# Editing a minibinder against a cytochrome c domain-containing protein

The target is a cytochrome c domain-containing protein from the FCB group.

Target sequence: MRLGIIFAAALAMGAGCGDSEETERSAREEAVVRGKALYARYGCAVCHGPEGRGDGPVARSMKPPPRDFRDATAFENGRSLGAISETIRVGVMNKGVGMPGYPHIPEEERRAIGAYVASLVSRFDG

Starting binder: SDEERERLEERIRQLRKMVDIMEKAVREMEREGASGDESRERLEIVQQMAAHFRAQLKEKEEALAQ

Folding the sequences together gives this model.
């Protein structure tokens, strides 16, 4: 019986024994943080504002105004990461108005941006 | 087809409006002066957005002309 080797399974303290729920939560939180950085880097905040409220510096020049991501109705195509990613890729077009597409943003990065944007939706607990 | 042409024309109008908005923002930021790392970084982002939308606009205008 190799008790010393088994007790060295204190490797669990080193991260080899992470809780899968904790790992998934950490990965989601990391995606949101990364998505927020990409959101700023690709200029989404110029229109949508630094916190997605539709109040970016150029918002007053836009008609209709940029969407407020705290409002769930802003996600007409759904709130899944794939749906948001596709919306970012092709944009929103309604009679020559709306958000232009960003086909140059890689899908992984569009999904990370989607994770951040989806995290902004106000929850109604009432 | 007529539907494809109309969709392309709508995209062009959308891009022209966005380019105009971004280029006006660039001129406002340049007139205000980029004194600081954050101000300079923000200007570069808007310049990149303007350039990106101008490139898309050129591509769509060329497609319409064919």
């Amino acid at each position: 019986m190799r008790l010393g080797i088994i007790f060295a399974a204190a490797l669990a303290m080193g991260a080899g024994c992470g809780d899968s729920e904790e790992t998934e939560r950490s990965a989601r939180e990391e995606a949101v943080v990364r998505g927020k950085a990409l959101y700023a880097r690709y200029g989404c905040a110029v229109c949508h504002g630094p916190e997605g409220r539709g109040d970016g510096p150029v918002a007053r020049s836009m008609k209709p105004p940029p969407r407020d991501f705290r409002d769930a109705t802003a996600f007409e195509n759904g709130r899944s990461l794939g749906a948001i990613s596709e919306t970012i890729r092709v944009g929103v077009m309604n009679k020559g108005v709306g958000m232009p597409g960003y086909p140059h943003i890689p899908e992984e990065e569009r999904r990370a941006i989607g994770a951040y944007v989806a995290s902004l939706v106000s929850r109604f607990d009432g | 087809s007529d539907e494809e042409r109309e969709r392309l024309e709508e995209r062009i109008r959308q891009l022209r409006k966005m380019v105009d908005i971004m280029e006006k923002a660039v001129r406002e930021m340049e007139r205000e002066g980029a004194s600081g790392d954050e101000s300079r970084e923000r200007l570069e982002i808007v310049q990149q957005m303007a350039a990106h939308f101008r490139a898309q606009l050129k591509e769509k205008e060329e497609a319409l002309a064919q």

All structures and binding changes here are computational predictions, not experimental observations.

## E10S

In the starting binder, the first template for editing, E10 on helix 1 rests against target M93. What does E10S do?

Prediction: Computed binding goes down, and the variant cannot be placed reliably. Serine may be too short to cover the methionine. E10 stays.

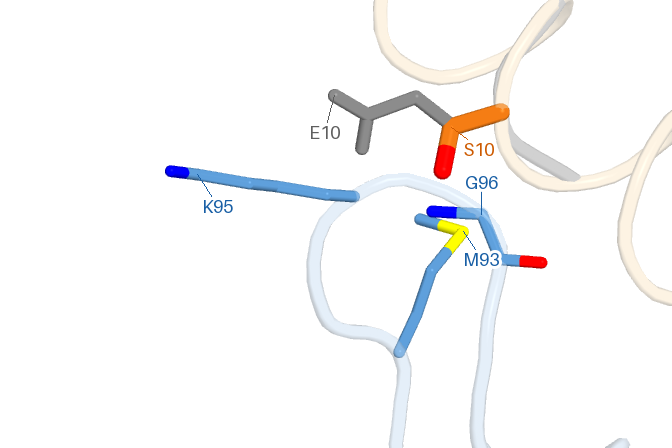
E10S overlaid on the template's pose near target M93, K95 and G96, with the old side chain gray, the new one orange and target residues blue. Only one of the repeated predictions is pictured each time, with dashes for its possible hydrogen bonds; the description keeps to bonds found in a majority of the models.

## L15A

Binder L15 lies against target P100. How does L15A fare?

Prediction: It scores level with the template, which is kept. A15 loses the proline, and binder Q14 loses some backbone hydrogen bonds. New contacts from binder Q14 and M18 to target V97 may compensate.

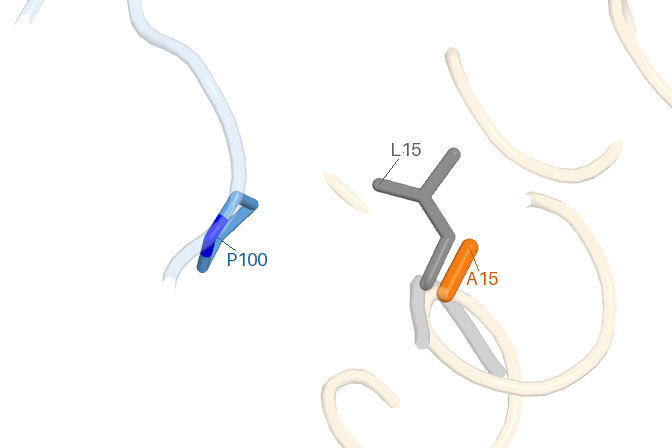
L15A beside target P100.

## R11I

Binder R11 hydrogen-bonds to the backbone of target V90 and touches M93. What happens with R11I?

Prediction: Predicted affinity is about unchanged, and R11 stays. The binder adopts another pose, with I11 against target P103 and H104, so the tie says little about the arginine's value in the original pose.

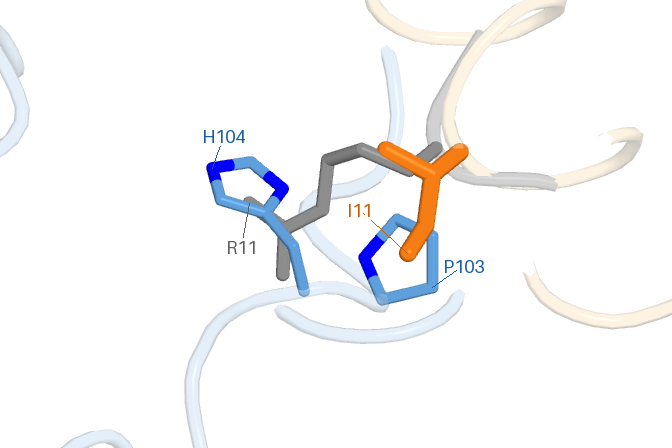
R11I near target P103 and H104, with the old binder overlaid on the new pose.

## R7W + Q14T + H52S

Binder R7 grazes target M93, Q14 hydrogen-bonds to the target backbone at V92, G98 and M99, and H52 bonds to target H104. What if all three change?

Prediction: The variant scores far below the template, with no dependable pose. Threonine probably cannot span the loop as glutamine does, but the edits are not tested separately.

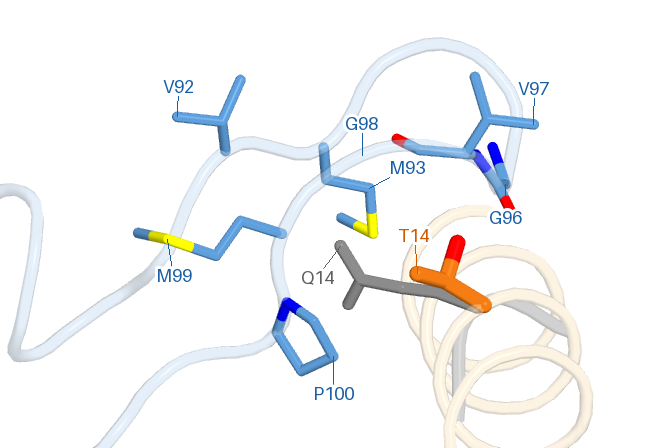
Q14T overlaid on the template's pose, near target V92, M93 and G96 through P100.

## R7V + Q14E + I45Q

Besides changing R7 and Q14, this variant replaces I45 on helix 2, which brushes target A40, R41 and G43. How does it compare?

Prediction: The combination is computed to be unfavorable, and its placement is uncertain. Glutamate cannot donate hydrogen bonds to backbone carbonyls as glutamine can, though either other edit could be responsible.

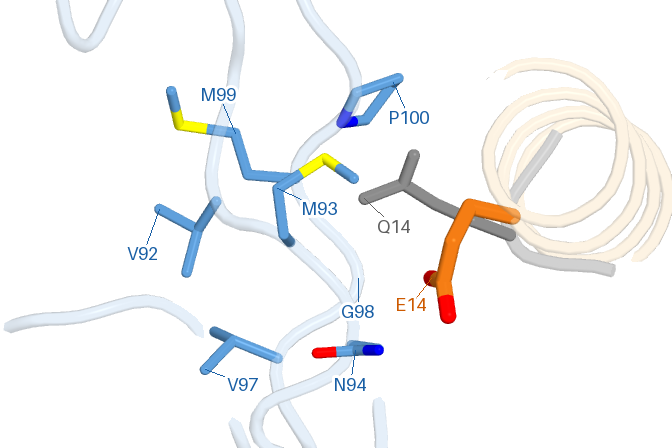
Q14E near target V92, M93, N94 and V97 through P100.

## I45Q

What does I45Q do alone, given the isoleucine's light contact with target A40, R41 and G43?

Prediction: Predicted affinity decreases, and no reliable pose emerges. A compact nonpolar side chain may suit this edge better than an amide. This edit could also account for the previous variant's loss.

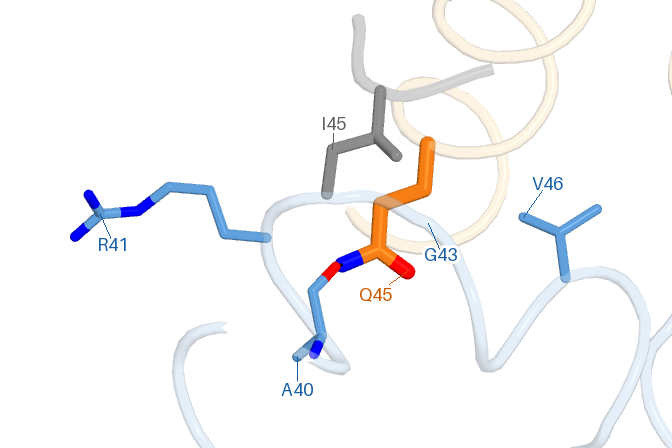
I45Q near target A40, R41, G43 and V46.

## I45H + V46S + Q56E

Binder I45 borders target G43, binder V46 meets the target's own V46, and binder Q56 bonds to the backbone of target G101. What follows from replacing them together?

Prediction: Computed binding goes down sharply, leaving the pose unresolved. Added polarity at a hydrophobic patch and a lost hydrogen-bond donor are both plausible causes.

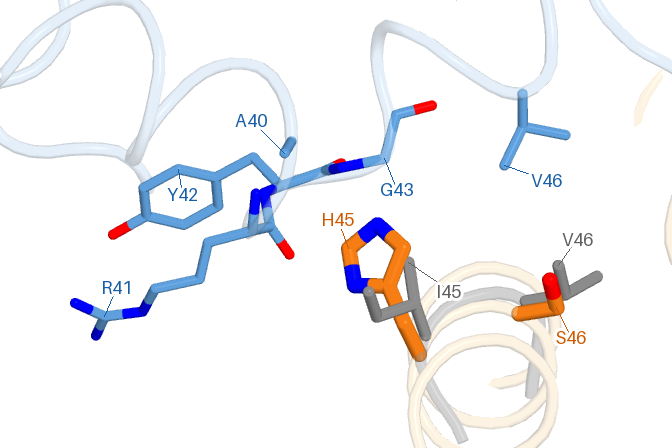
I45H + V46S overlaid on the template's pose, near target A40 through G43 and V46.

## R42L

Binder R42, on helix 2, has no consistent target contact. Does R42L matter?

Prediction: It is computed to be favorable and becomes the template. L42 lightly touches target V46 and P57, while binder M18 and I21 gain contact with target V97. Binder Q14 trades its bond to target G98 for one to V97. Leucine probably suits this nonpolar rim better than a charged residue.

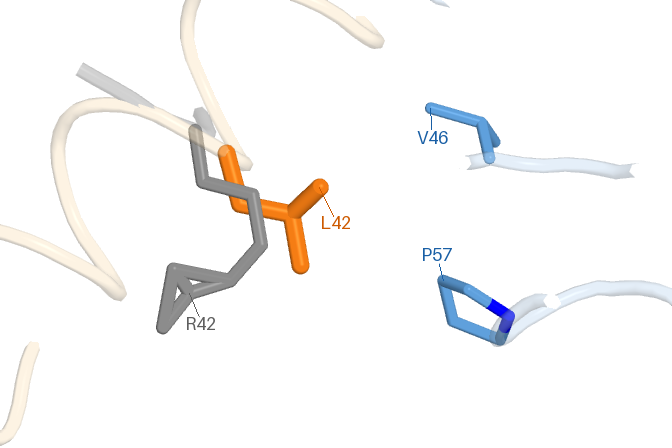
R42L near target V46 and P57.

## L15F + I21R + F53M

Binder L15 touches target P100, I21 lies on target V58, S61 and V97, and F53 covers target P100 and Y102. How does this combination fare?

Prediction: It scores far below the template and has no trustworthy pose. Placing arginine among valines may be costly, but the changes around P100 could also contribute.

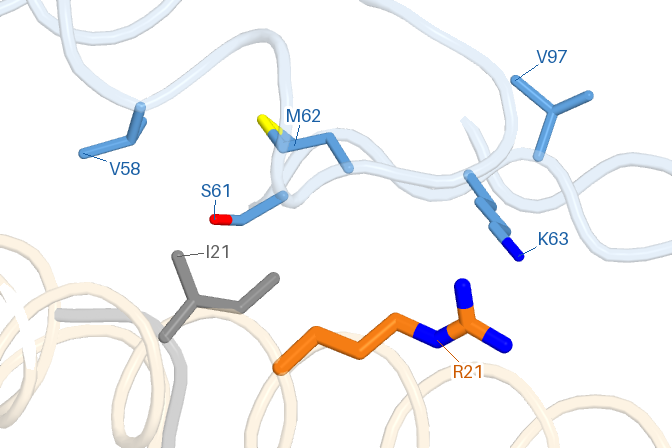
I21R near target V58, S61, M62, K63 and V97.

## I45F

Binder I45 now skims target A40, R41, G43 and V46. What does phenylalanine do here?

Prediction: Predicted affinity decreases steeply, and the binding geometry is uncertain. Since glutamine also loses, the site seems to need isoleucine's shape as well as its nonpolar character.

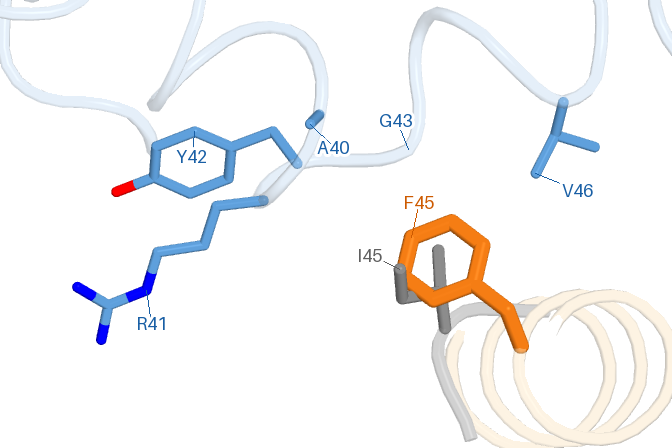
I45F near target A40 through G43 and V46.

## K17Y

Binder K17 sits at the fringe of target K95, G96 and V97. What is the effect of K17Y?

Prediction: Computed binding goes down a long way, with no settled pose. A rigid ring may crowd the loop that binder Q14 holds, whereas lysine can bend away.

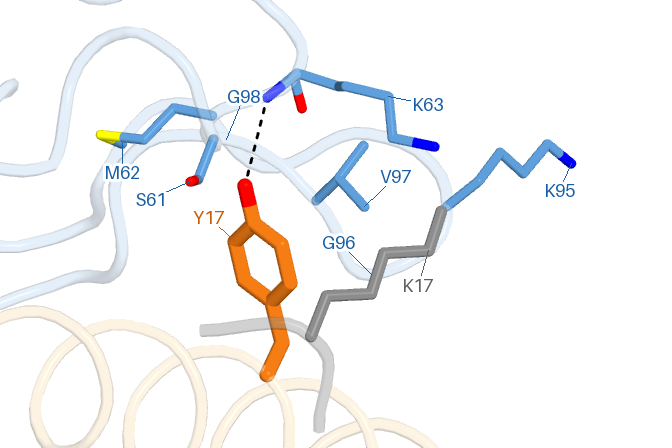
K17Y near target S61 through K63 and K95 through G98.

## E28Y

Binder E28 makes glancing contact with target R60. How does E28Y compare?

Prediction: The edit is computed to be unfavorable. Y28 finds no steady partner, and binder M18 and I21 lose target V97, although K17 gains it. Removing an attraction to the arginine may contribute.

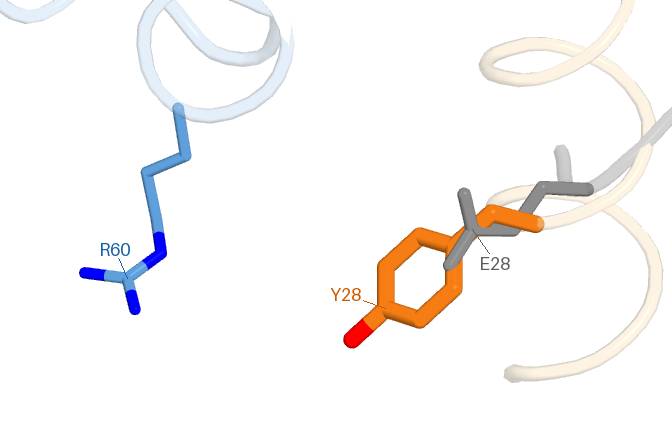
E28Y near target R60.

## D37A

Binder D37, on helix 2, has no lasting contact with the target. What does D37A change?

Prediction: Computed binding holds steady, and D37 stays. A37 is also clear of the target. The hydrogen bond from binder H52 to target H104 disappears, suggesting it is dispensable.

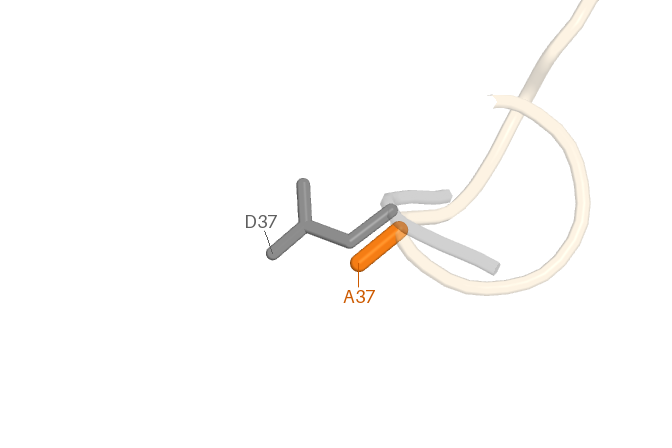
D37A, with no target residue close enough to draw.

## M22Y

Binder M22 nestles against target V46. What happens with tyrosine in its place?

Prediction: The variant scores far below the template and cannot be positioned with confidence. The patch probably accommodates flexible methionine more easily than a broad ring with a hydroxyl.

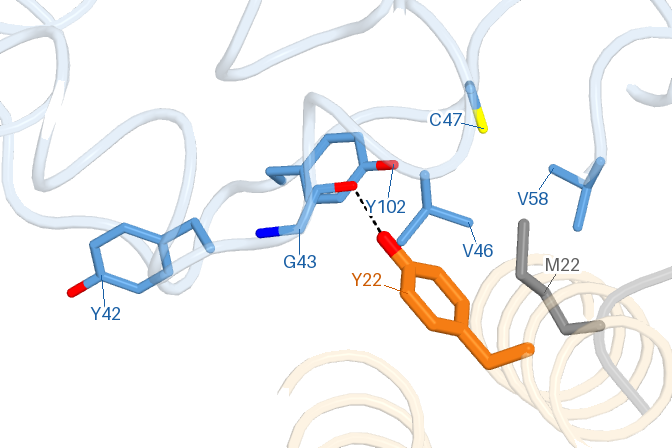
M22Y near target Y42, G43, V46, C47, V58 and Y102.

## A25L

Binder A25 only just reaches target V58. How does A25L fare?

Prediction: Predicted affinity increases, and the edit joins the template. L25 sits against V58, likely filling space that alanine leaves open. Binder K17 also gains contact with target V97, and binder Q56 with target P103.

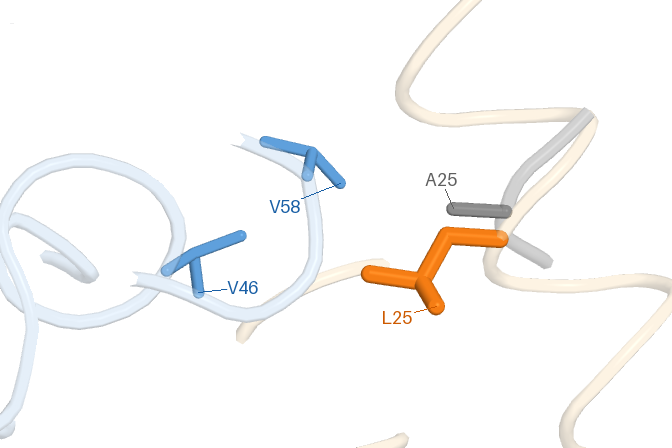
A25L near target V46 and V58.

## R11Y + L25M + F53L

Binder R11 bonds to target V90, L25 touches target V58, and F53 covers target P100 and Y102. What do these replacements do together?

Prediction: Computed binding goes down. Y11 bonds to the backbone of target G101 instead, M25 touches target P57 and V58, and L53 keeps P100 but loses Y102. Binder Q14 loses its bonds to target V92 and V97. A looser hold on the loop may explain the decline, though no edit is isolated.

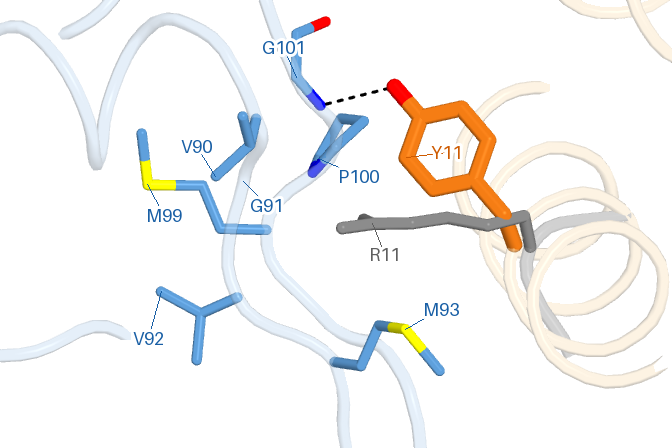
R11Y near target V90 through M93 and M99 through G101.

## E10Q + K24R + F53W

Binder E10 touches target M93, K24 has no regular partner, and F53 lies on target P100 and Y102. How does this variant compare?

Prediction: It scores above the template, and all three edits are carried forward. Q10 adds contact with target K95 and G96, while R24 stays unengaged. W53 keeps the phenylalanine's contacts and hydrogen-bonds to the backbone of target G101, presumably through its ring NH. Q10 and W53 are plausible contributors, but their shares are unknown.

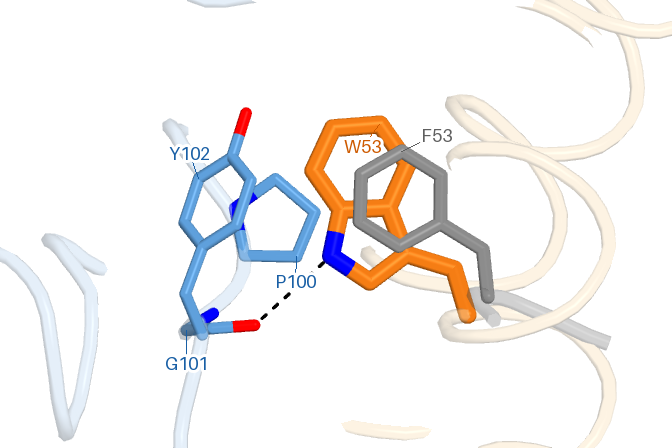
F53W near target P100, G101 and Y102.

## L25V

Binder L25 rests on target V58. What does L25V do?

Prediction: Predicted affinity decreases, so L25 stays. V25 still touches V58, but binder I21 loses that contact and binder R7 loses target M93. Valine's shorter reach and weaker preference for helices may both matter.

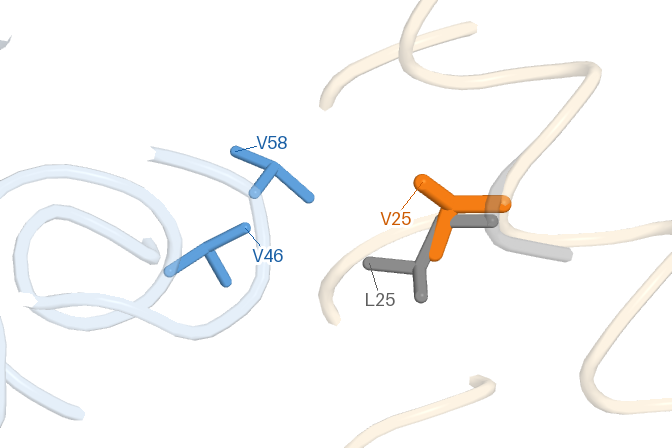
L25V near target V46 and V58.

## E10Q + K24R + A25L + R42L + F53W

The best design carries these five edits. Its computed binding is far above that of the starting binder, and its interface is modelled with confidence.

Final binder: SDEERERLEQRIRQLRKMVDIMERLVREMEREGASGDESRELLEIVQQMAAHWRAQLKEKEEALAQ

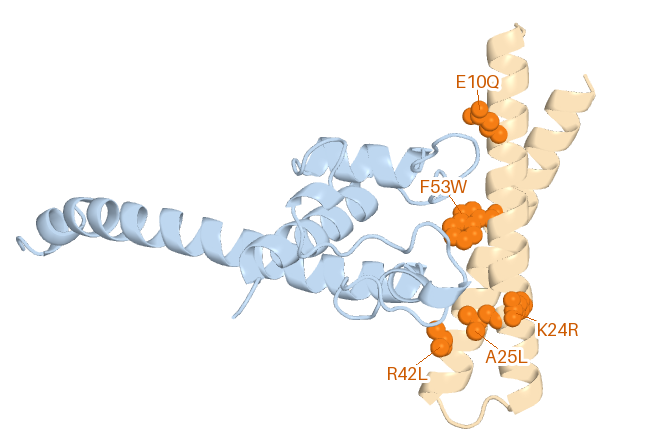
The final complex, with the target pale blue, the binder pale orange and the side chains that differ from the start as orange spheres.

## What does this target want from a binder?

Along the target stretch from V90 to H104, the predictions favor side chains that hydrogen-bond to exposed backbone while covering nonpolar neighbors. Binder Q14 is central, bonding to target V92, G98 and M99. Binder R11 bonds to target V90, and binder W53 and Q56 to target G101. Binder R7, Q10 and R11 cover target M93, while binder L15, M18 and W53 surround target P100. The preferences for Q14, W53 and Q56 rest on contacts and combined edits only.

Around target V46 and V58, the predictions favor nonpolar, nonaromatic side chains: binder I21, M22, L25, L42, I45, V46 and M49. Leucine at 25 and at 42 each raises predicted affinity on its own.

They disfavor tyrosine at binder positions 17, 22 and 28, phenylalanine or glutamine at 45, serine at 10 and valine at 25. Alanine at 15 or 37 makes little computed difference. Light contact does not make a position free to change, as binder K17 and I45 illustrate.